User: Which surface does the binder, a nanobody, cover on its target, the Transposase IS116/IS110/IS902 family protein from Paenibacillus sp. cl6col? The target chain shown may be only one domain of that protein. These are the two starting sequences.
Target: MQAKLNTRALLDQVIPAYEGVFSDLYSATSLQVLQSCLQGQMDGAEIIEKALIKYAGRSRSQSWIREKSIRIEELLGKWKEERTSPSQTEALKGMITLLLTFQAQLKQLEQQMEEISVQLPELDLLKYIPGIGEKLERL
Starting nanobody: QVQLVESGGGLVQAGGSLRLSCAASGIQVILSNLAWYRQDPGKQRALVARINILGDTDYDDSVKGRFTISRDNAKNTVHLQMNSLKPEDTAVYYCNADDIVDGREYWGQGTQVTVSS

Here is the predicted structure of the unmutated complex.
């Protein structure tokens, strides 16, 4: 999508080392971590680990949390040594907010569709057709 | 101005239920990571339940299966359904929101929950 392309372009200008920290740059976890970095809220390994737990949830191992926290702390050390444009930084924050807003609204729609399916037993039969259940969850 | 206003606390017998509500203004709960915390006298606030912007929930082990956090985006509220209440659930409960738009964390003033044996 064009929003993702614009975000990638801004990322390359503002904090290019961030790409590759997460396998999916555009996941809600990655975008929230990136936003916190840009807001100056990721000061120290303990704070970074707390944020990772908050955004990634309980599904991630302690070793994953520590690996990511170390990598984020390292990139922020280099980033503070580089010059960055304040206007590009604010634009990147805005694009991240837009992407997160879109993801939250899509998730709400997915939940509304699932609620309708539970209330109409005839629609539940569609979940047994290969691929339909996955598409409903992905909406 | 952002406000979080809790309601629904009170006195209840052990085994009973309460439903806490938190009405938000100045932020949208759909764009917030939301939580309920509790504070015991003389202690720091402790997480009870949280729900992220994608609807994933997380609970303290002591309340799993008894408490349910939920979000009502249309009413801009977050709720904590508290079932099978125990005297040790007695505390002040605080609504918490981490707004992804402004990057700030907000707290309510708290609501007292008292569970008598």
């Amino acid at each position: 999508m064009q929003a993702k392309l614009n975000t990638r372009a801004l990322l390359d200008q503002v904090i290019p080392a961030y790409e590759g920290v997460f396998s999916d740059l555009y996941s809600a976890t990655s975008l929230q971590v990136l936003q916190s970095c840009l807001q100056g809220q990721m000061d120290g390994a303990e704070i970074i680990e707390k944020a990772l737990i908050k955004y990634a949830g309980r599904s991630r191992s302690q070793s994953w949390i520590r690996e990511k926290s170390i990598r984020i702390e390292e990139l922020l050390g280099k980033w503070k040594e580089e010059r960055t444009s304040p206007s590009q930084t604010e634009a990147l924050k805005g694009m991240i907010t837009l992407l997160l807003t879109f993801q939250a609204q899509l998730k709400q729609l997915e939940q509304q569709m699932e609620e309708i399916s539970v209330q109409l037993p005839e629609l539940d039969l569609l979940k047994y057709i290969p691929g339909i259940g996955e598409k409903l969850e992905r909406l | 101005q952002v406000q979080l206003v809790e309601s629904g606390g009170g006195l209840v017998q052990a085994g009973g239920s309460l439903r806490l509500s938190c009405a938000a203004s100045g932020i949208q709960v759909i764009l917030s990571n939301l939580a309920w915390y509790r504070q015991d006298p003389g202690k720091q606030r402790a997480l009870v339940a949280r729900i992220n912007i994608l609807g994933d929930t997380d609970y303290d082990d002591s309340v799993k299966g008894r408490f349910t956090i939920s979000r009502d985006n249309a009413k801009n509220t977050v709720h904590l359904q508290m079932n099978s209440l125990k005297p040790e659930d007695t505390a002040v409960y605080y609504c918490n929101a981490d707004d992804i738009v402004d990057g700030r964390e907000y707290w309510g003033q708290g609501t007292q929950v008292t569970v008598s044996s």

Reply: It covers a mostly helical surface with a loop at its edge. One target stretch, from Ile96 to Gln108, offers Leu100, Thr101, Ala104 and the carbon-rich parts of Gln103, Gln105 and Lys107. Beside it lie target Ala28, Gln32, Gln35 and Gln39, and then a positively charged corner with Lys54 and Arg58. The binder's CDR1 and CDR2 lean on the first stretch, CDR2 also reaches the charged corner, and CDR3 sits near target Gln35, Lys54 and Leu100. Numbers simply count along each chain, not by an antibody scheme. Every structure and every ranking here is a computer prediction; no binding has been measured.

User: Take the double mutant I30H/I100T first. Binder Ile30, in CDR1, rests on target Ala104, Gln105 and Gln108, and binder Ile100, in CDR3, rests on target Leu100. What happens when both become more polar?

Reply: Predicted binding is much weaker, so the starting sequence remains the working design. His30 keeps only slight contact with target Ala104 and Gln108. Thr100 no longer covers target Leu100, although its backbone now hydrogen-bonds to target Gln35. The likely reason is lost hydrophobic contact, but the pair can't tell us which mutation costs more.

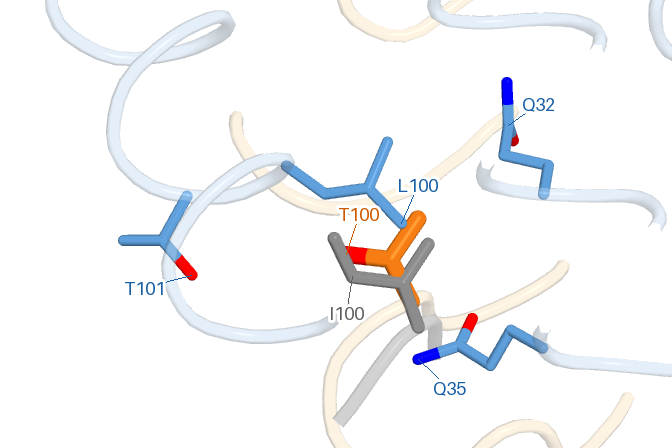
Close-up of I100T in the binder, with the old side chain in gray, the new one in orange and target residues Gln32, Gln35, Leu100 and Thr101 in blue. Throughout, dashed lines are the polar contacts of just the one model drawn; the discussion ignores those that don't recur across predictions.

User: Next is Y59A/D98E. Tyr59 is in CDR2 and Asp98 in CDR3. What do they do beforehand?

Reply: Tyr59 holds target Arg58 through its backbone, not its side chain, while Asp98 forms a salt bridge with target Lys54. With both mutations, predicted affinity is about the same, and the working design doesn't change. Ala59 keeps the backbone hydrogen bond. Glu98 keeps the salt bridge and adds contact and a hydrogen bond with target Tyr55, while Gly103 in CDR3 loses a backbone hydrogen bond to target Gln41. The level result fits what is preserved: a bond that needs no particular side chain, and a negative charge facing a lysine.

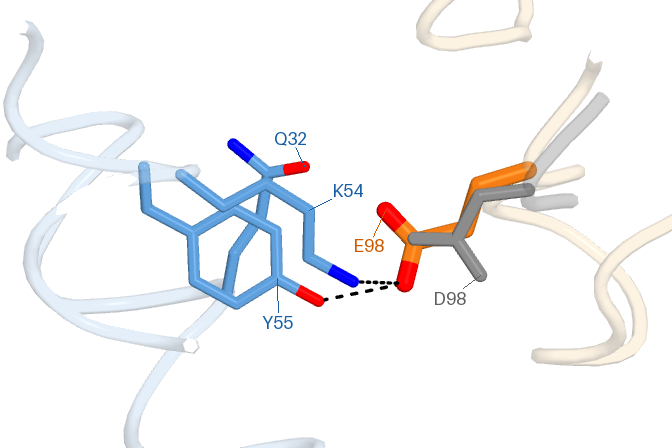
Close-up of D98E in the binder, with target residues Gln32, Lys54 and Tyr55.

User: Now a single mutation, L31Y in CDR1. Leu31 touches only target Thr101. Does a larger aromatic residue help there?

Reply: Yes, predicted binding is stronger, and L31Y joins the working design. Tyr31 still meets target Thr101 but also spreads over Ala104 and Gln105, and it hydrogen-bonds to Gln105. Binder Ile100 also gains contact with target Thr101 and a backbone hydrogen bond to Gln35. Since L31Y is the only mutation, the gain belongs to it. A plausible reason is that tyrosine combines a broad ring with a polar hydroxyl, which suits a patch of small and polar residues.

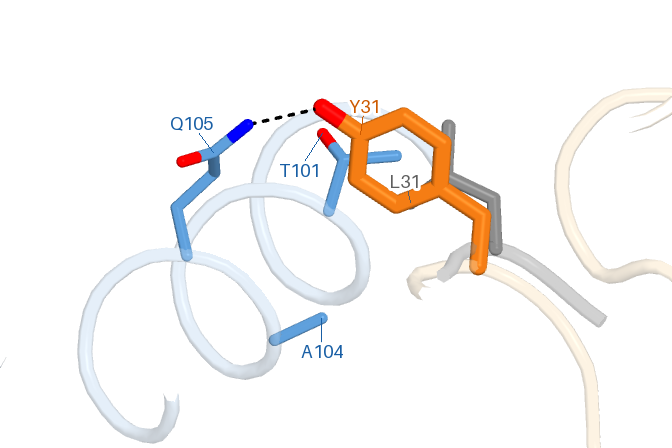
Close-up of L31Y in the binder, with target residues Thr101, Ala104 and Gln105.

User: What about L54F/D58N, both in CDR2? In the working design Leu54 sits against target Ala28 and Gln103, and the side chain of Asp58 hydrogen-bonds to the backbone of target Arg58 and lies against that residue.

Reply: This mutant is expected to reduce affinity by a large margin, so neither mutation is kept. Phe54 actually touches more of the target, adding Leu100, Ala104 and Lys107. Asn58, however, is left with only faint contact with target Gly57 and Arg58. That lost hold may contribute, but Phe54 could also be harmful in ways the contact list doesn't show.

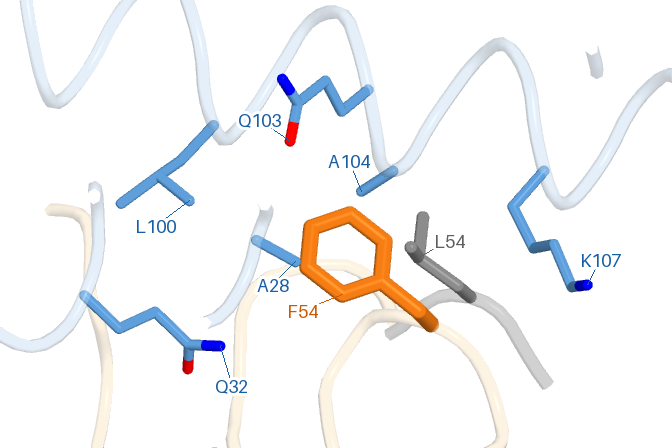
Close-up of L54F in the binder, with target residues Ala28, Gln32, Leu100, Gln103, Ala104 and Lys107.

User: Suppose L54F comes with N33E instead. Asn33, in CDR1, hydrogen-bonds to target Gln32, and Leu54 has the same contacts as before.

Reply: Predicted affinity is much lower, and the working design stands. Yet the contacts look healthy: Glu33 keeps the hydrogen bond to target Gln32 and reaches Lys54, an oppositely charged neighbor, while Phe54 again covers more of the target than Leu54 does. Nothing in these contacts explains the drop, and the pairing leaves the blame unassigned.

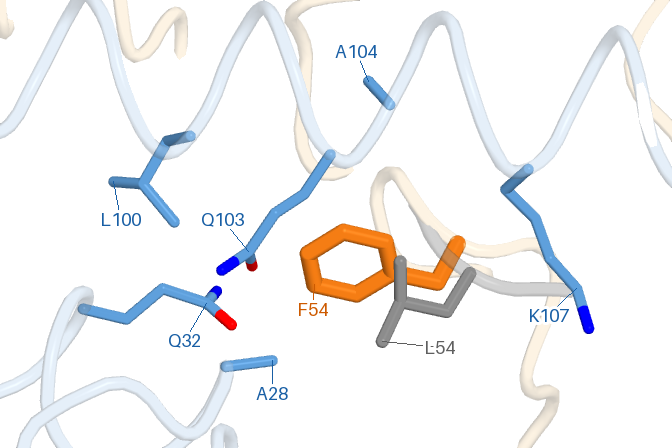
Close-up of L54F in the binder, made together with N33E, with target residues Ala28, Gln32, Leu100, Gln103, Ala104 and Lys107.

User: Then consider L54Y/I100N. Leu54 still lies on target Ala28 and Gln103. Ile100 covers target Leu100 and Thr101, and its backbone bonds to Gln35.

Reply: Predicted binding is again much weaker, and the working design is kept. Tyr54 holds both of Leu54's contacts and adds a hydrogen bond to target Gln103. Asn100 keeps the backbone bond and still touches target Leu100, but loses Thr101. One likely cost is placing a polar asparagine against a leucine, though Tyr54 may share the blame.

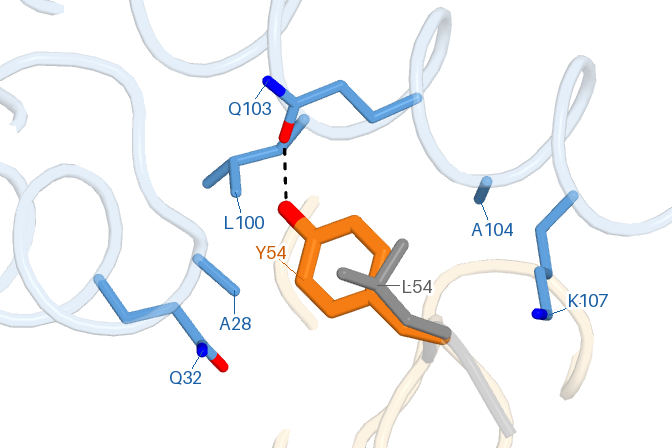
Close-up of L54Y in the binder, with target residues Ala28, Gln32, Leu100, Gln103, Ala104 and Lys107.

User: How does N52Q/D58Q fare? Both positions are in CDR2. Asn52 has no steady contact with the target, and Asp58 makes the contacts with Arg58 described earlier.

Reply: Together they are expected to enhance affinity, and both enter the working design. The side chain of Gln52 now hydrogen-bonds to the backbone of target Lys54 and touches Gly57. Gln58 gives up its predecessor's contacts with Arg58, and its side chain bonds to the backbone of target Ile53 instead. Nearby, binder Asp56 comes to rest on target Gly57. Glutamine's extra length over asparagine probably helps position 52 reach the target. The separate shares of the two mutations remain unknown.

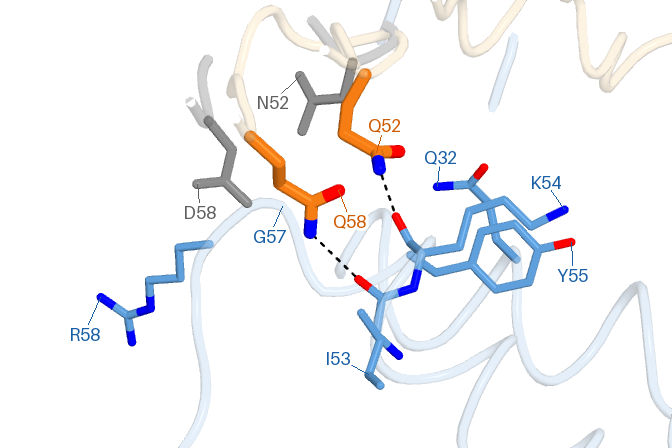
Close-up of N52Q and D58Q in the binder, with target residues Gln32, Ile53, Lys54, Tyr55, Gly57 and Arg58.

User: Let me revisit position 31 with Y31L/D56S. Tyr31 covers target Thr101, Ala104 and Gln105, with a hydrogen bond to Gln105, and Asp56 in CDR2 touches target Gly57.

Reply: The prediction is weaker binding, so Tyr31 and Asp56 both stay. Leu31 retains only target Thr101, and Ser56 has no steady contact. Ile100 also loses its backbone bond to target Gln35. Less coverage by the smaller, nonpolar Leu31 is a reasonable explanation, and it agrees with the earlier single mutation L31Y, but D56S may add to the loss.

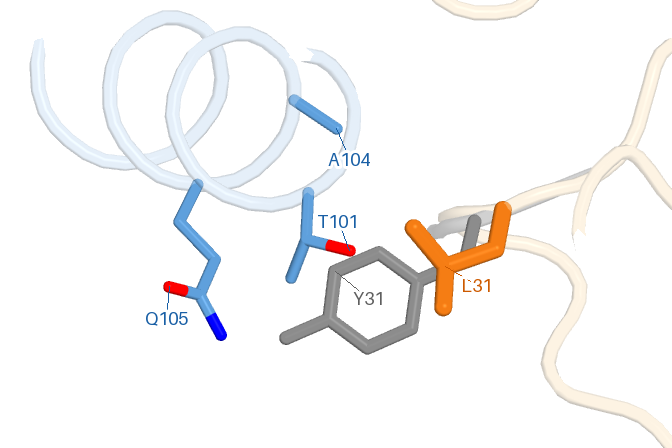
Close-up of Y31L in the binder, with target residues Thr101, Ala104 and Gln105.

User: Would a polar residue do better there? The mutant is Y31Q/D56G, starting from the same contacts.

Reply: Here predicted affinity is much lower, and the working design is unchanged. Gln31, like Leu31, reaches only target Thr101, and Gly56 has no steady contact. Polarity without the aromatic ring doesn't appear to replace tyrosine, although the change at position 56 again clouds the comparison.

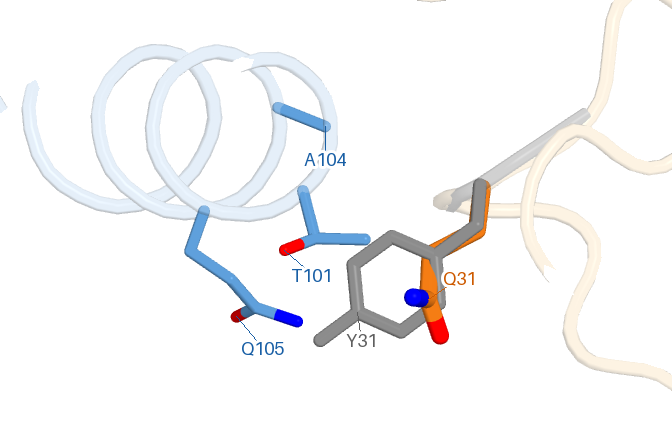
Close-up of Y31Q in the binder, with target residues Thr101, Ala104 and Gln105.

User: In CDR3, what does I100M/G103Y do? Ile100 lies on target Leu100 and has its backbone bond to Gln35, while Gly103 only grazes target Gln39 and Gln41.

Reply: Predicted binding is stronger with this pair, and the working design takes on both mutations. Met100 stays on target Leu100 and adds Gln32, though the backbone bond to Gln35 goes. Tyr103 hydrogen-bonds to that same Gln35 and also covers Thr97. In CDR2, Ile53 and Leu54 each gain contact with target Ala104. The added side-chain surface at 103, where glycine has none, is a likely contributor; the pair doesn't reveal how much Met100 adds.

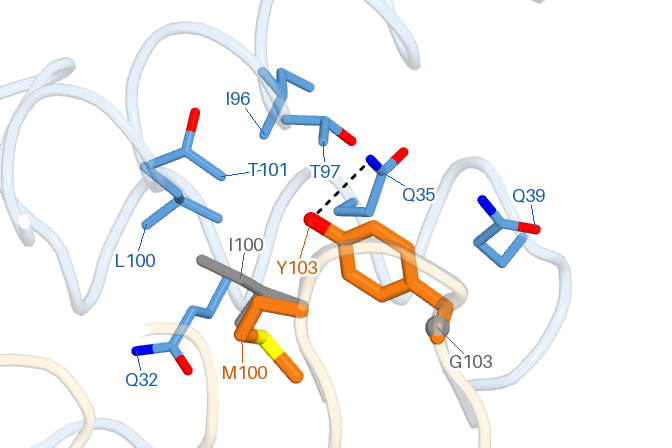
Close-up of I100M and G103Y in the binder, with target residues Gln32, Gln35, Gln39, Ile96, Thr97, Leu100 and Thr101.

User: Now try R50V/L54F in CDR2. Arg50 lies against target Lys54, and Leu54 now covers Ala28, Gln103 and Ala104.

Reply: This mutant is expected to reduce affinity, and it isn't adopted. Val50 has no steady contact, whereas Phe54 gains target Leu100 and Lys107. The lost contact at 50 may matter, even though arginine and lysine carry like charges. Wider contact from Phe54 doesn't rescue the mutant.

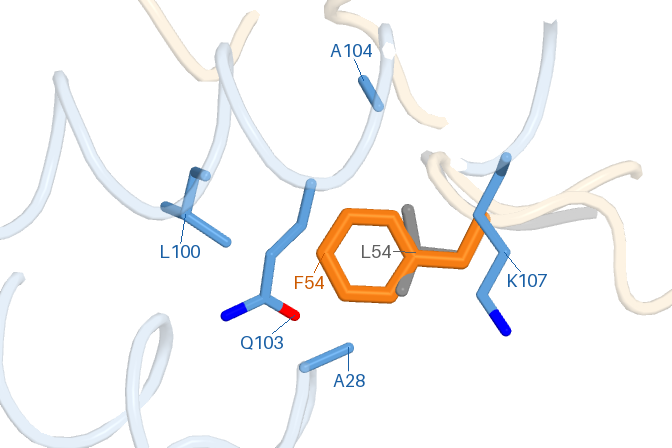
Close-up of L54F in the binder, made together with R50V, with target residues Ala28, Leu100, Gln103, Ala104 and Lys107.

User: Does the hydroxyl of Tyr103 matter? Y103F removes it, and with it the side chain's hydrogen bond to target Gln35.

Reply: Apparently not much: predicted affinity is about the same, and Tyr103 stays in the working design. Phe103 still rests on target Gln35, now also meets Ser36, Gln39 and Gln41, and forms a backbone hydrogen bond to Gln41. As a single mutation, this suggests that the aromatic ring can serve without the hydroxyl.

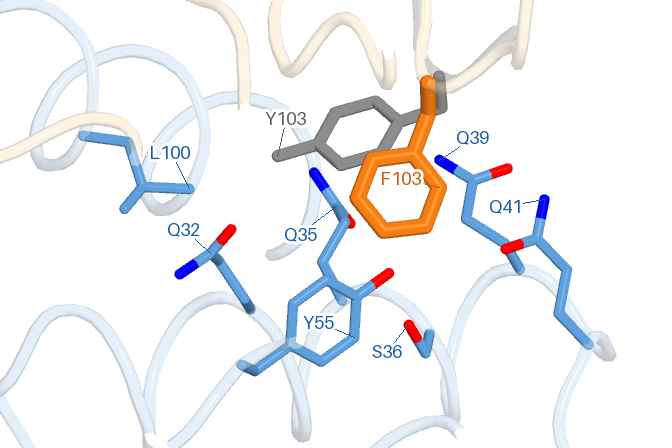
Close-up of Y103F in the binder, with target residues Gln32, Gln35, Ser36, Gln39, Gln41, Tyr55 and Leu100.

User: What of a gentler change, I53V/L54I in CDR2? Ile53 touches target Ala104, and Leu54 touches Ala28, Gln103 and Ala104.

Reply: Even so, predicted binding is weaker, and the working design holds. Val53 has only marginal contact with target Gln32 and Ala104, Ile54 loses Ala104, and Met100 lets go of target Leu100. Valine's smaller size may explain part of this. Both replacements are still hydrophobic, so shape and fit seem to count too.

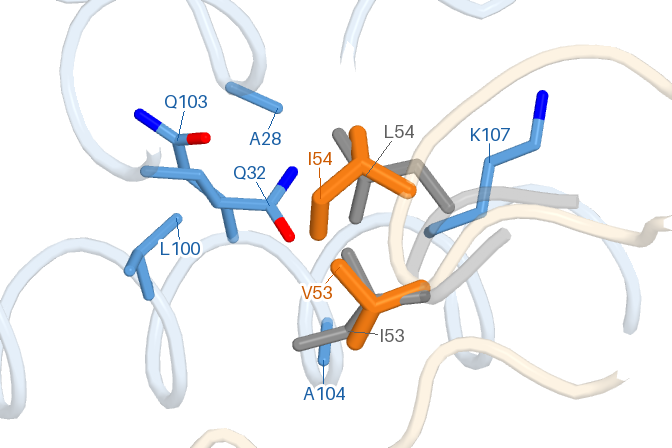
Close-up of I53V and L54I in the binder, with target residues Ala28, Gln32, Leu100, Gln103, Ala104 and Lys107.

User: And L54G/Y103S, which trims two contact residues at once? Leu54 has the contacts just listed, and Tyr103 covers target Gln35 and Thr97.

Reply: Predicted affinity is much lower, so both original residues remain. Gly54 leaves only traces of contact with target Lys107 and Gln111. Ser103 hydrogen-bonds to target Gln39, and its backbone to Gln41, but it no longer covers Gln35 or Thr97. Losing two sizable side chains is the likely reason, with the split between them unknown.

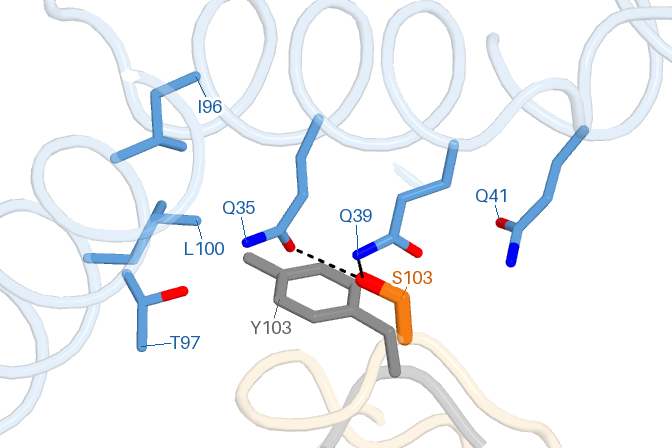
Close-up of Y103S in the binder, with target residues Gln35, Gln39, Gln41, Ile96, Thr97 and Leu100.

User: How about I30S/L54D? Ile30 sits on target Ala104, Gln105 and Gln108, and Leu54 on Ala28, Gln103 and Ala104.

Reply: Predicted binding is much weaker, and the working design is retained. The model doesn't place either new residue reliably against the target, so there are no new contacts to interpret. Replacing two hydrophobic residues with a small polar one and a charged one is a likely cause, but the two effects can't be separated.

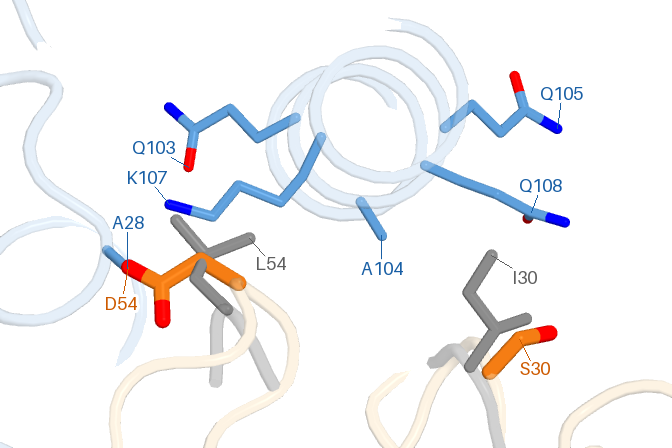
Close-up of I30S and L54D in the binder, with target residues Ala28, Gln103, Ala104, Gln105, Lys107 and Gln108.

User: Which design comes out on top, then?

Reply: The best is the working design carrying L31Y, N52Q, D58Q, I100M and G103Y. Its predicted binding is much stronger than the starting design's, and its interface is modelled with confidence.
Best design: QVQLVESGGGLVQAGGSLRLSCAASGIQVIYSNLAWYRQDPGKQRALVARIQILGDTQYDDSVKGRFTISRDNAKNTVHLQMNSLKPEDTAVYYCNADDMVDYREYWGQGTQVTVSS

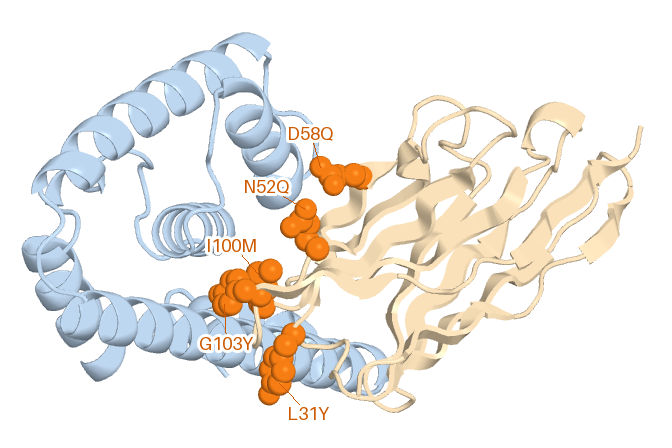
The whole complex, with the target in pale blue, the binder in pale orange and the side chains that differ from the start as orange spheres.

User: What does this target want from a binder?

Reply: Against the helical stretch, the predictions favor hydrophobic side chains at binder positions 30, 53 and 54, and tyrosine at 31. Tyr31 has the clearest support, because L31Y was tested alone. Leu54 outdoes Phe, Tyr, Ile, Gly and Asp, but each arrived with a partner, so the preference is consistent rather than proven. Phe54 also warns that more contacts needn't mean stronger predicted binding.

In CDR3, position 100 favors a hydrophobic residue, with methionine in the best design and the mutants with Thr or Asn much weaker. Position 103 favors an aromatic ring, Tyr or Phe. Near the charged corner, an acidic residue at 98 keeps the salt bridge with target Lys54, and glutamines at 52 and 58 work as a pair by bonding to the target's backbone. Asn33 and Arg50 are best left alone, as the mutants that change them do worse, though always alongside L54F.

What to avoid is polar, charged or very small residues where the binder meets the helices, above all at 30, 54 and 100. Since most mutants combine two mutations, single mutations at those positions would teach the most.